Side-chain swaps in a minibinder against alpha-1 syntrophin

A phenylalanine, the only large, nonpolar aromatic side chain at the site, marked the surface of mouse alpha-1 syntrophin (residues 77-171) considered here. It lay in a loop near a groove between a strand and a helix, with several lysines around it. All structures and outcomes below were predicted by computer, and none was verified in the laboratory.

Target sequence: GSLQRRRVTVRKADAGGLGISIKGGRENKMPILISKIFKGLAADQTEALFVGDAILSVNGEDLSSATHDEAVQALKKTGKEVVLEVKYMK

Starting binder, 92 residues: DEDEEVERLEVIVKDEDGEEVKVKARIKKSEKIKITLERGGEEIFELPARLLNPERGEFIGIEEDHDDEELDRIIAKAIKALARELRRRLRQ

A model of the two together, with the target as the first chain:
């Protein structure tokens, strides 16, 4: 339910971006899922993002029905601070 | 064309035992990246990725889950080192 949904702000390091891997997308009949969180990088440092979280939006841009490439393109537009809306799926 | 390799990076990090791990990245014109880690001449990890912002050394991994926790710490170190080198080499 909605108790799993969170808004997480990630501040990117000087290099390395968010420090995650993603998989899925509408063409795979899957949400955009965080598949890896690299230890010690920005996403890990939040202590609020986990493998199995679905990315529902990036800076307010809805990704709940995004293709894989649409998610990549949305992430390319982000600056130093990124607001992710996520929901744990597994 | 878009599968043409346009950049090749190599950095060295050390694992917890002090062994050298070579971190290689091959970047395509399409902005796809293949990252590999080698130790003792053997590939121990591979990460497909997409370049997001070359000026910031920013990329995002594209992978299925794996469960090799033994490698997690060296992988994190490798990703960090590669991101810094990518930013430095692309100079934007």
């Amino acid at each position: 339910g909605s108790l799993q949904r969170r808004r997480v702000t990630v501040r990117k390091a000087d290099a390395g971006g968010l420090g995650i891997s993603i998989k899925g997308g509408r063409e795979n009949k899957m949400p955009i899922l965080i598949s890896k969180i690299f230890k010690g990088l920005a996403a890990d440092q939040t202590e609020a993002l986990f493998v199995g979280d679905a990315i529902l939006s990036v800076n307010g841009e809805d990704l709940s029905s995004a293709t894989h490439d649409e998610a990549v393109q949305a992430l390319k537009k982000t600056g130093k601070e990124v607001v992710l809306e996520v929901k744990y799926m597994k | 064309d878009e599968d043409e390799e346009v950049e090749r990076l190599e950095v060295i990090v050390k694992d917890e035992d002090g062994e050298e791990v070579k971190v290689k990245a091959r970047i395509k014109k399409s902005e796809k990246i293949k990252i590999t880690l080698e130790r003792g001449g053997e590939e121990i990890f591979e990460l497909p990725a997409r370049l997001l912002n070359p000026e910031r050394g920013e990329f995002i991994g594209i992978e299925e889950d794996h469960d090799d926790e033994e490698l997690d710490r060296i992988i994190a170190k490798a990703i960090k080192a590669l991101a810094r080198e990518l930013r430095r080499r692309l100079r934007q």

The binder laid its fifth strand along the target's strand at Ile20 to Ile22, its fourth strand against a target helix, and its own helix across the target's loops. Each trial was compared with the parent, the best design up to that point.

Trial 1. Leu52Tyr/Glu63Ile changed a fourth-strand leucine resting on target Leu75 and Lys76, and a loop glutamate that grazed target Ile22, Lys23 and Ser35. In this variant, the predicted bond with the target was far weaker than in the parent. No reliable binding arrangement emerged, so neither swap could be singled out, and both were dropped.

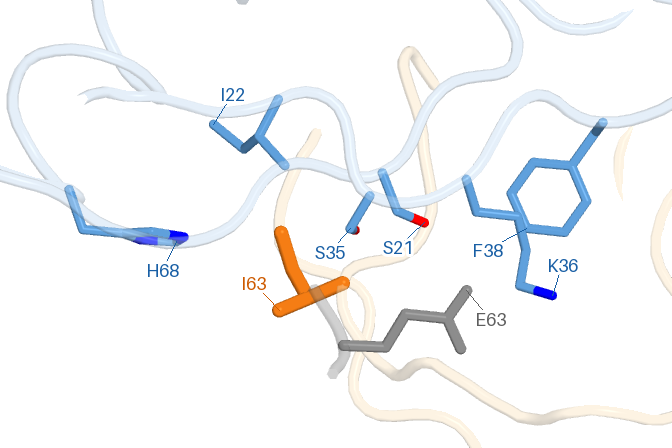
Glu63Ile near target Ile22, Ser35 and His68, with the old side chain gray, the new one orange and target residues blue. Here and below, any dashes link polar atoms that lie close in one sampled model; the text goes by what most predictions agree on, which may be fewer bonds.

Trial 2. Arg50Met/Ile60Met altered two strand residues: Arg50 formed a salt bridge with target Asp69 and leaned on Val72, while Ile60 lay against target Ile20 and Ile22. The variant was predicted to leave the binder much less able to bind and was discarded. Met50 only brushed Val72, and Met60 reached target Leu75, which binder Leu52 ceased to touch. The lost charge pair or a disturbed hydrophobic fit could have been responsible.

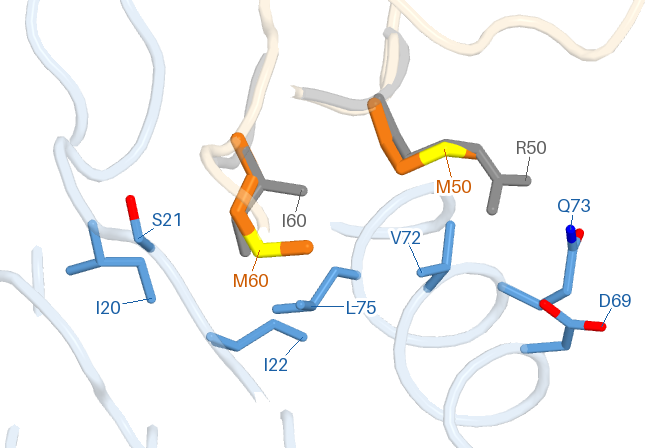
Arg50Met/Ile60Met with target Ile20, Ile22, Asp69, Val72 and Leu75.

Trial 3. Asp65Asn neutralized a loop residue paired with target Lys23. With this swap, the binder was expected to bind about as before, and the parent was retained. Asn65 made no lasting contact, suggesting that the salt bridge contributed little, as is common where water competes for the charges.

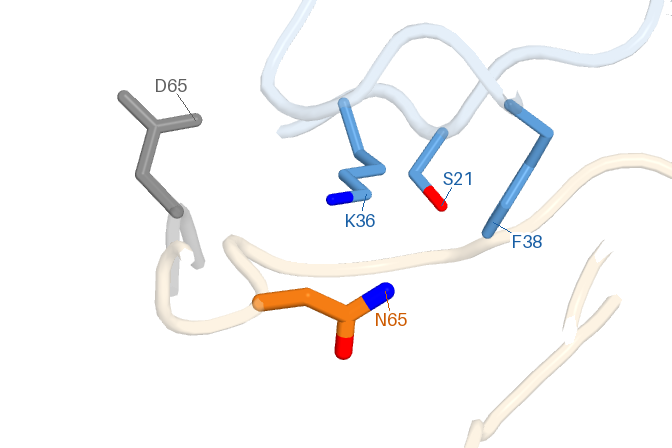
Asp65Asn near target Ser21, Lys36 and Phe38, with the old binder superimposed on the new pose.

Trial 4. Leu52Tyr alone replaced the leucine against target Leu75 and Lys76. The modelled bond was far weaker than in the parent, which remained in place. Tyrosine touched the same two residues, so the contacts did not explain the loss; its rigid ring may have fitted the helix poorly. This swap could by itself have accounted for trial 1.

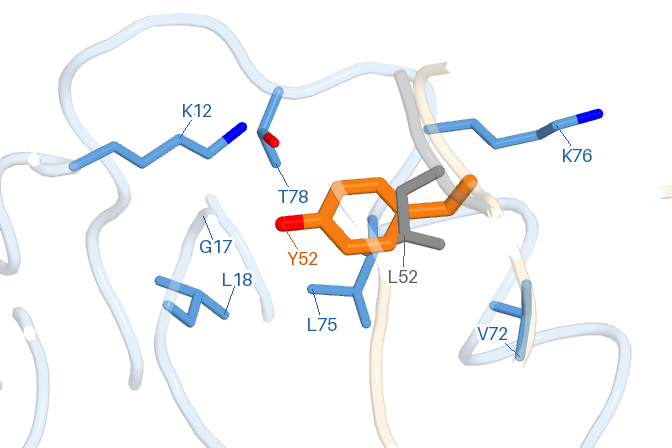
Leu52Tyr beside target Val72, Leu75 and Lys76.

Trial 5. Gly61His added a side chain to the fifth strand, where glycine made backbone hydrogen bonds with target Ile20 and Ile22. The variant was predicted to be much less able to bind and was rejected. Histidine touched Ser21 and Ile22 and bonded to the Ile20 backbone, but the backbone-to-backbone pairing disappeared. The polar ring probably sat badly at this junction of strands.

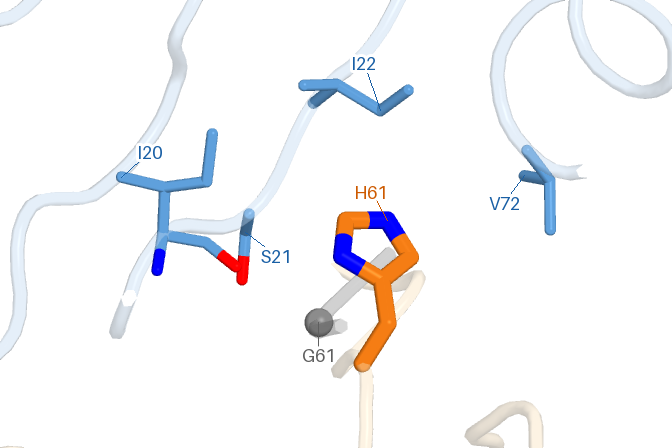
Gly61His with target Ile20, Ser21 and Ile22.

Trial 6. Gly61Ile/Ile62Thr changed the same glycine and the loop residue after it, which touched target His68. With these swaps, the binder was expected to bind more tightly, and it became the parent. Ile61 kept the backbone bond to Ile22 and met target Ser21 and Phe38, while Thr62 stayed against His68. Isoleucine favors strands and could cover the aromatic ring, although its contribution was not separated from the threonine's.

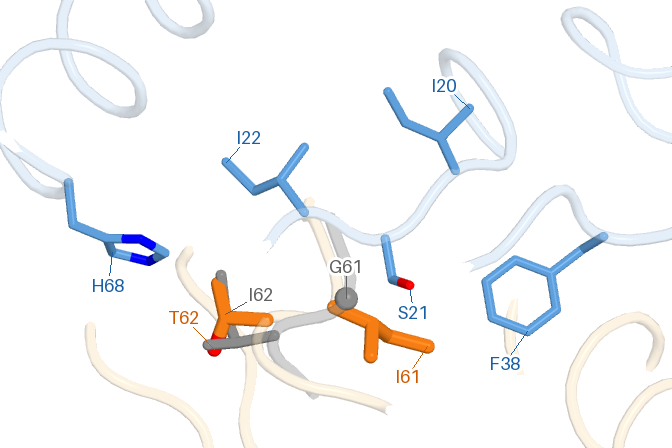
Gly61Ile/Ile62Thr with target Ser21, Ile22, Phe38 and His68.

Trial 7. Arg84Trp replaced a helix residue lying against target Ala15. The computed bond was stronger than in the parent, and the swap was carried forward. Trp84 covered both Asp14 and Ala15, and binder Arg56 gained contacts with target Lys12, Ala13 and Gly16. The broad indole ring plausibly shielded this loop better than a flexible, charged chain.

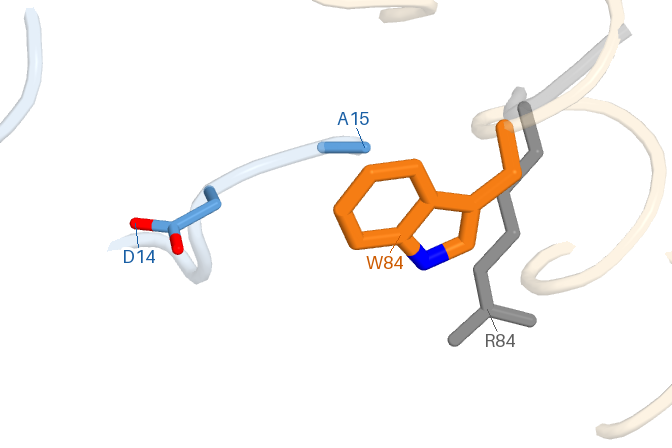
Arg84Trp with target Asp14 and Ala15.

Trial 8. Glu31Asp shortened a third-strand acid paired with target Lys76. The variant was predicted to leave the binder about as able to bind, and it was not adopted. The salt bridge survived, presumably because the flexible lysine could reach either acid.

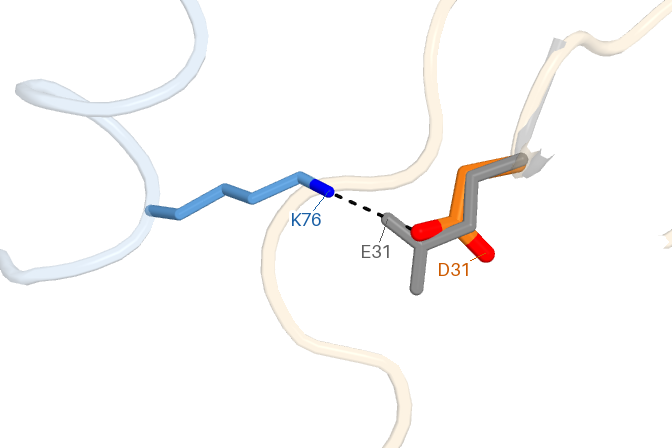
Glu31Asp with target Lys76.

Trial 9. Glu58Asp shortened a fifth-strand acid that formed a salt bridge with target Lys12 and touched Gly16 and Gly17. With this swap, the binder was expected to bind much as before, so the parent stood. Asp58 kept the bridge but left the glycines, and binder Arg56 lost its contacts with Lys12 and Gly16. Charge seemed to matter more than reach.

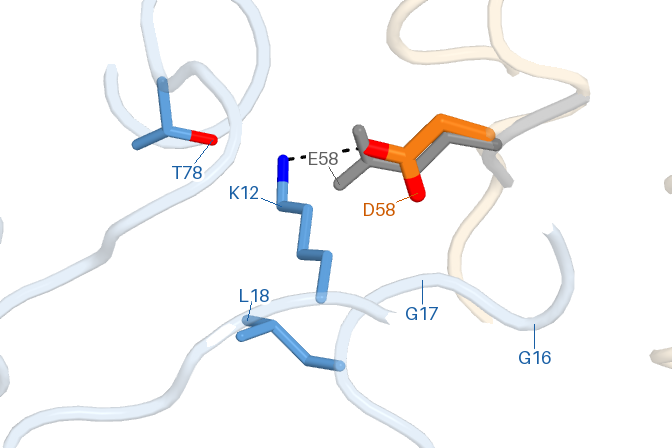
Glu58Asp with target Lys12, Gly16 and Gly17.

Trial 10. Glu58Leu put a hydrocarbon chain in place of the same partner of target Lys12. The predicted bond was far weaker than in the parent, and the swap was discarded. Leu58 merely skimmed target Lys12, Ala13 and Gly17. Binder Arg56 again lost contacts, but similar losses had been tolerated in trial 9, leaving the missing negative charge as the likelier cause.

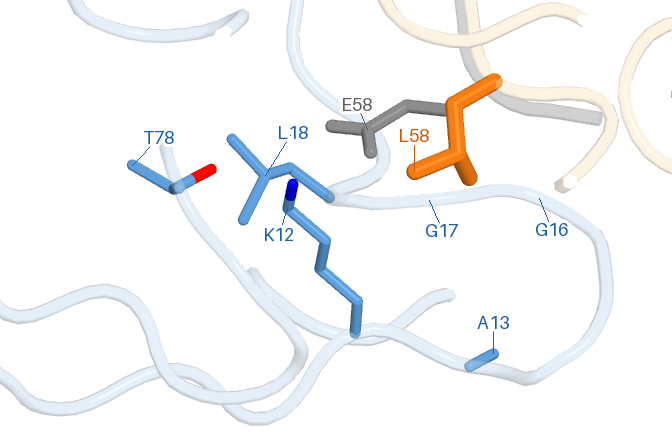
Glu58Leu with target Lys12, Ala13 and Gly17.

Trial 11. Leu52Arg/Glu63Asp changed the leucine against target Leu75 and Lys76, now also backbone-bonded to Lys76, and a glutamate whose backbone paired with target Ile22. The variant was predicted to be far less able to bind and was dropped. It found no dependable position on the target. An arginine between target Lys12 and Lys76 might have been repelled, though the two swaps were not tested separately.

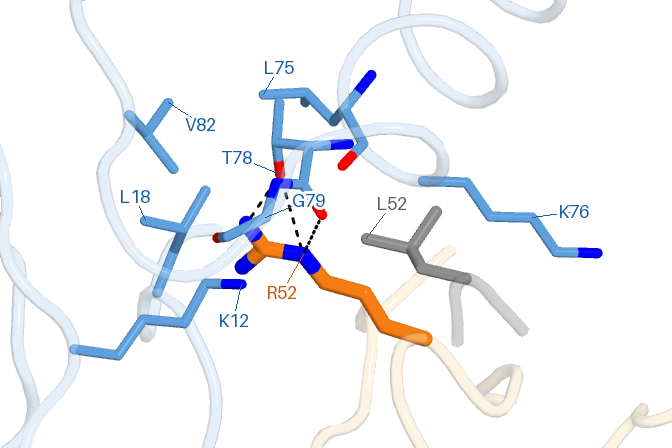
Leu52Arg with target Lys12, Leu75 and Lys76.

Trial 12. Glu58Asp/Glu64Tyr combined the shorter partner for target Lys12 with a change to a loop glutamate that had a backbone hydrogen bond to target Ser35. With both swaps, the binder was expected to bind more tightly, and it became the parent. Asp58 kept its bridge, while Tyr64 lay against target Lys36 and Phe38 and made backbone bonds with Ser21 and Ser35. Binder residues 61 and 63 also gained bonds to Ser21. Since Glu58Asp alone had been neutral, the gain probably came from the tyrosine, whose ring suited both the phenylalanine and the lysine's hydrocarbon stem.

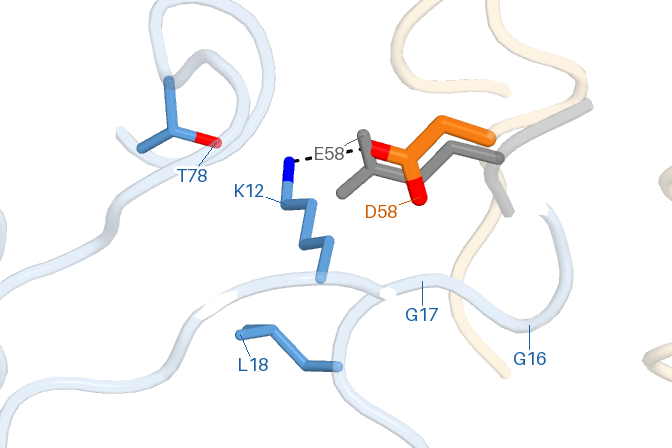
Glu58Asp with target Lys12, Gly16 and Gly17.

Trial 13. Leu52Val/Asp58Lys shortened the residue against target Leu75 and Lys76 and reversed the charge facing target Lys12. The modelled bond was far weaker than in the parent, and neither swap was kept. Val52 no longer reached Leu75, Lys58 lay against Lys12 without a salt bridge, and binder Trp84 left target Asp14 and Ala15. Either poorer hydrophobic contact or charge repulsion could have explained the result.

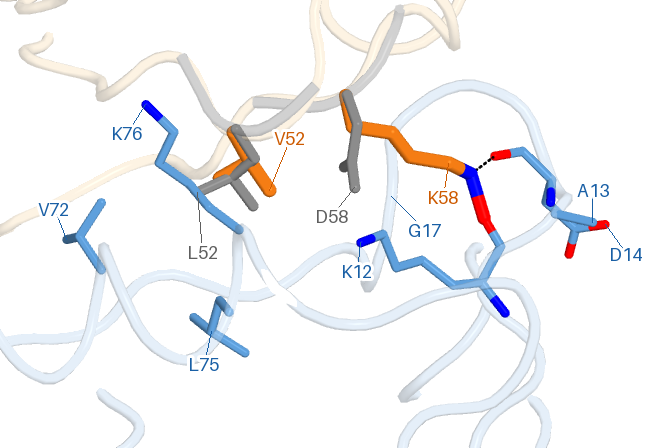
Leu52Val/Asp58Lys with target Lys12, Gly17, Leu75 and Lys76.

Trial 14. Arg56Ala/Ala83Gly trimmed a loop arginine that now only grazed target Asp14 and Gly79, and a helix alanine against target Ala15. The variant was predicted to be about as able to bind, and the parent was retained. Both new residues made only glancing contacts, while binder Gly57 gained a backbone bond with target Gly16. The two side chains appeared dispensable, unless opposing effects had cancelled.

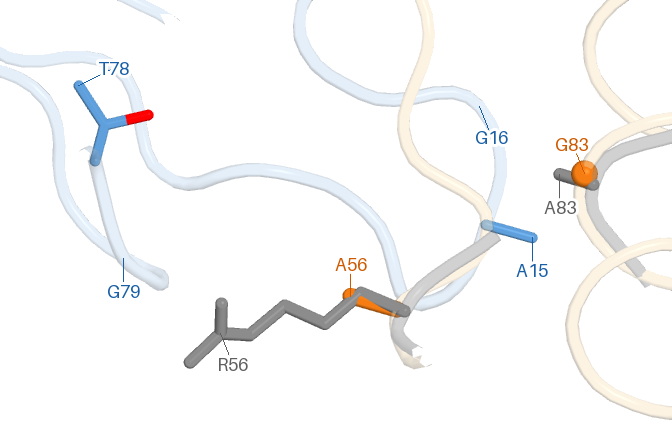
Arg56Ala/Ala83Gly with target Ala15, Gly16 and Gly79.

Trial 15. Tyr64Asp/Asp72Gln replaced the ring against target Lys36 and Phe38 and neutralized a helix acid paired with Lys36. With these swaps, the binder was expected to bind more loosely, and they were rejected. Both residues still touched Lys36, whose salt bridge passed to binder Asp67. Position 64 lost Phe38, however, and backbone bonds to target Ser21, Ile22 and Ser35 disappeared. This was consistent with the tyrosine steadying the loop, although Asp72Gln may have contributed.

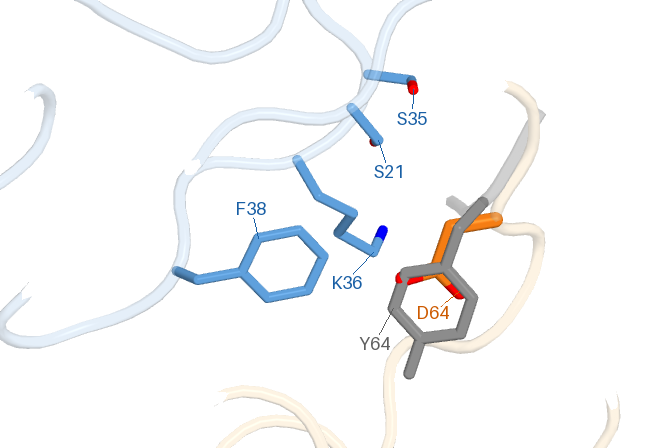
Tyr64Asp with target Ser21, Ser35, Lys36 and Phe38.

Trial 16. Ile61Arg replaced the strand residue that touched target Ser21 and Phe38 and was backbone-bonded to Ser21 and Ile22. The computed bond was far weaker than in the parent, which was kept. Arginine preserved all of these contacts, so they offered no explanation. Binder Asp65 lost target Lys23, but that bridge had seemed expendable in trial 3. Confining a positive charge beside Phe38, on a lysine-rich surface, may have been costly.

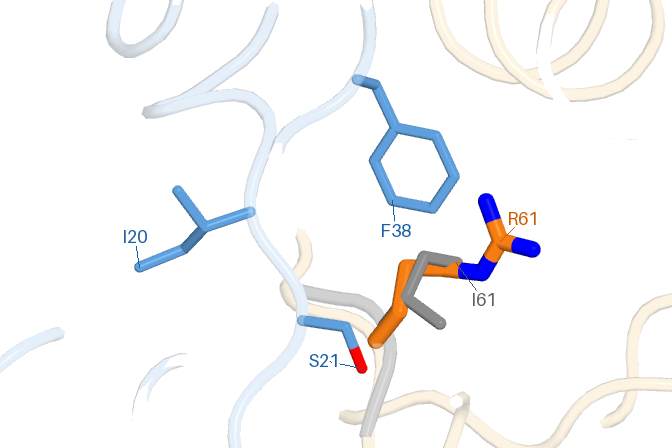
Ile61Arg with target Ile20, Ser21 and Phe38.

The best design was that of trial 12, carrying Glu58Asp/Gly61Ile/Ile62Thr/Glu64Tyr/Arg84Trp. It was predicted to bind far better than the starting binder, with a confidently modelled interface.

Final binder: DEDEEVERLEVIVKDEDGEEVKVKARIKKSEKIKITLERGGEEIFELPARLLNPERGDFIITEYDHDDEELDRIIAKAIKALAWELRRRLRQ

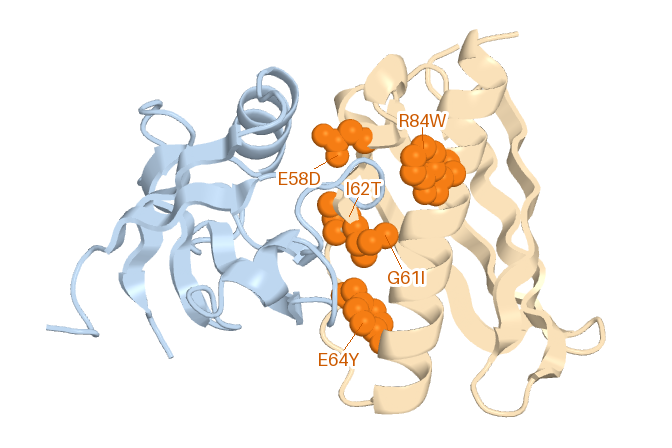
The final complex, with the target pale blue, the binder pale orange and side chains differing from the start as orange spheres.

The predictions favored a binder strand paired with the target at Ser21 and Ile22, with Ile60 against target Ile20 and Ile22. Around target Phe38 they favored isoleucine at binder position 61, accompanied by Thr62, and an aromatic ring at 64, alongside the unvaried helix residues Ile75 and Ile79. Tryptophan at 84 suited target Asp14 and Ala15, and leucine at 52 suited target Leu75 and Lys76. An acid of either length served at 58, facing target Lys12, and at 31, facing target Lys76, whereas the charge at 65 was optional.

The predictions disfavored histidine or arginine at 61, loss of the acid at 58, and the joint replacement of Arg50 and Ile60 with methionine. Every variant that replaced Leu52 also fared much worse, although only tyrosine was tested there alone.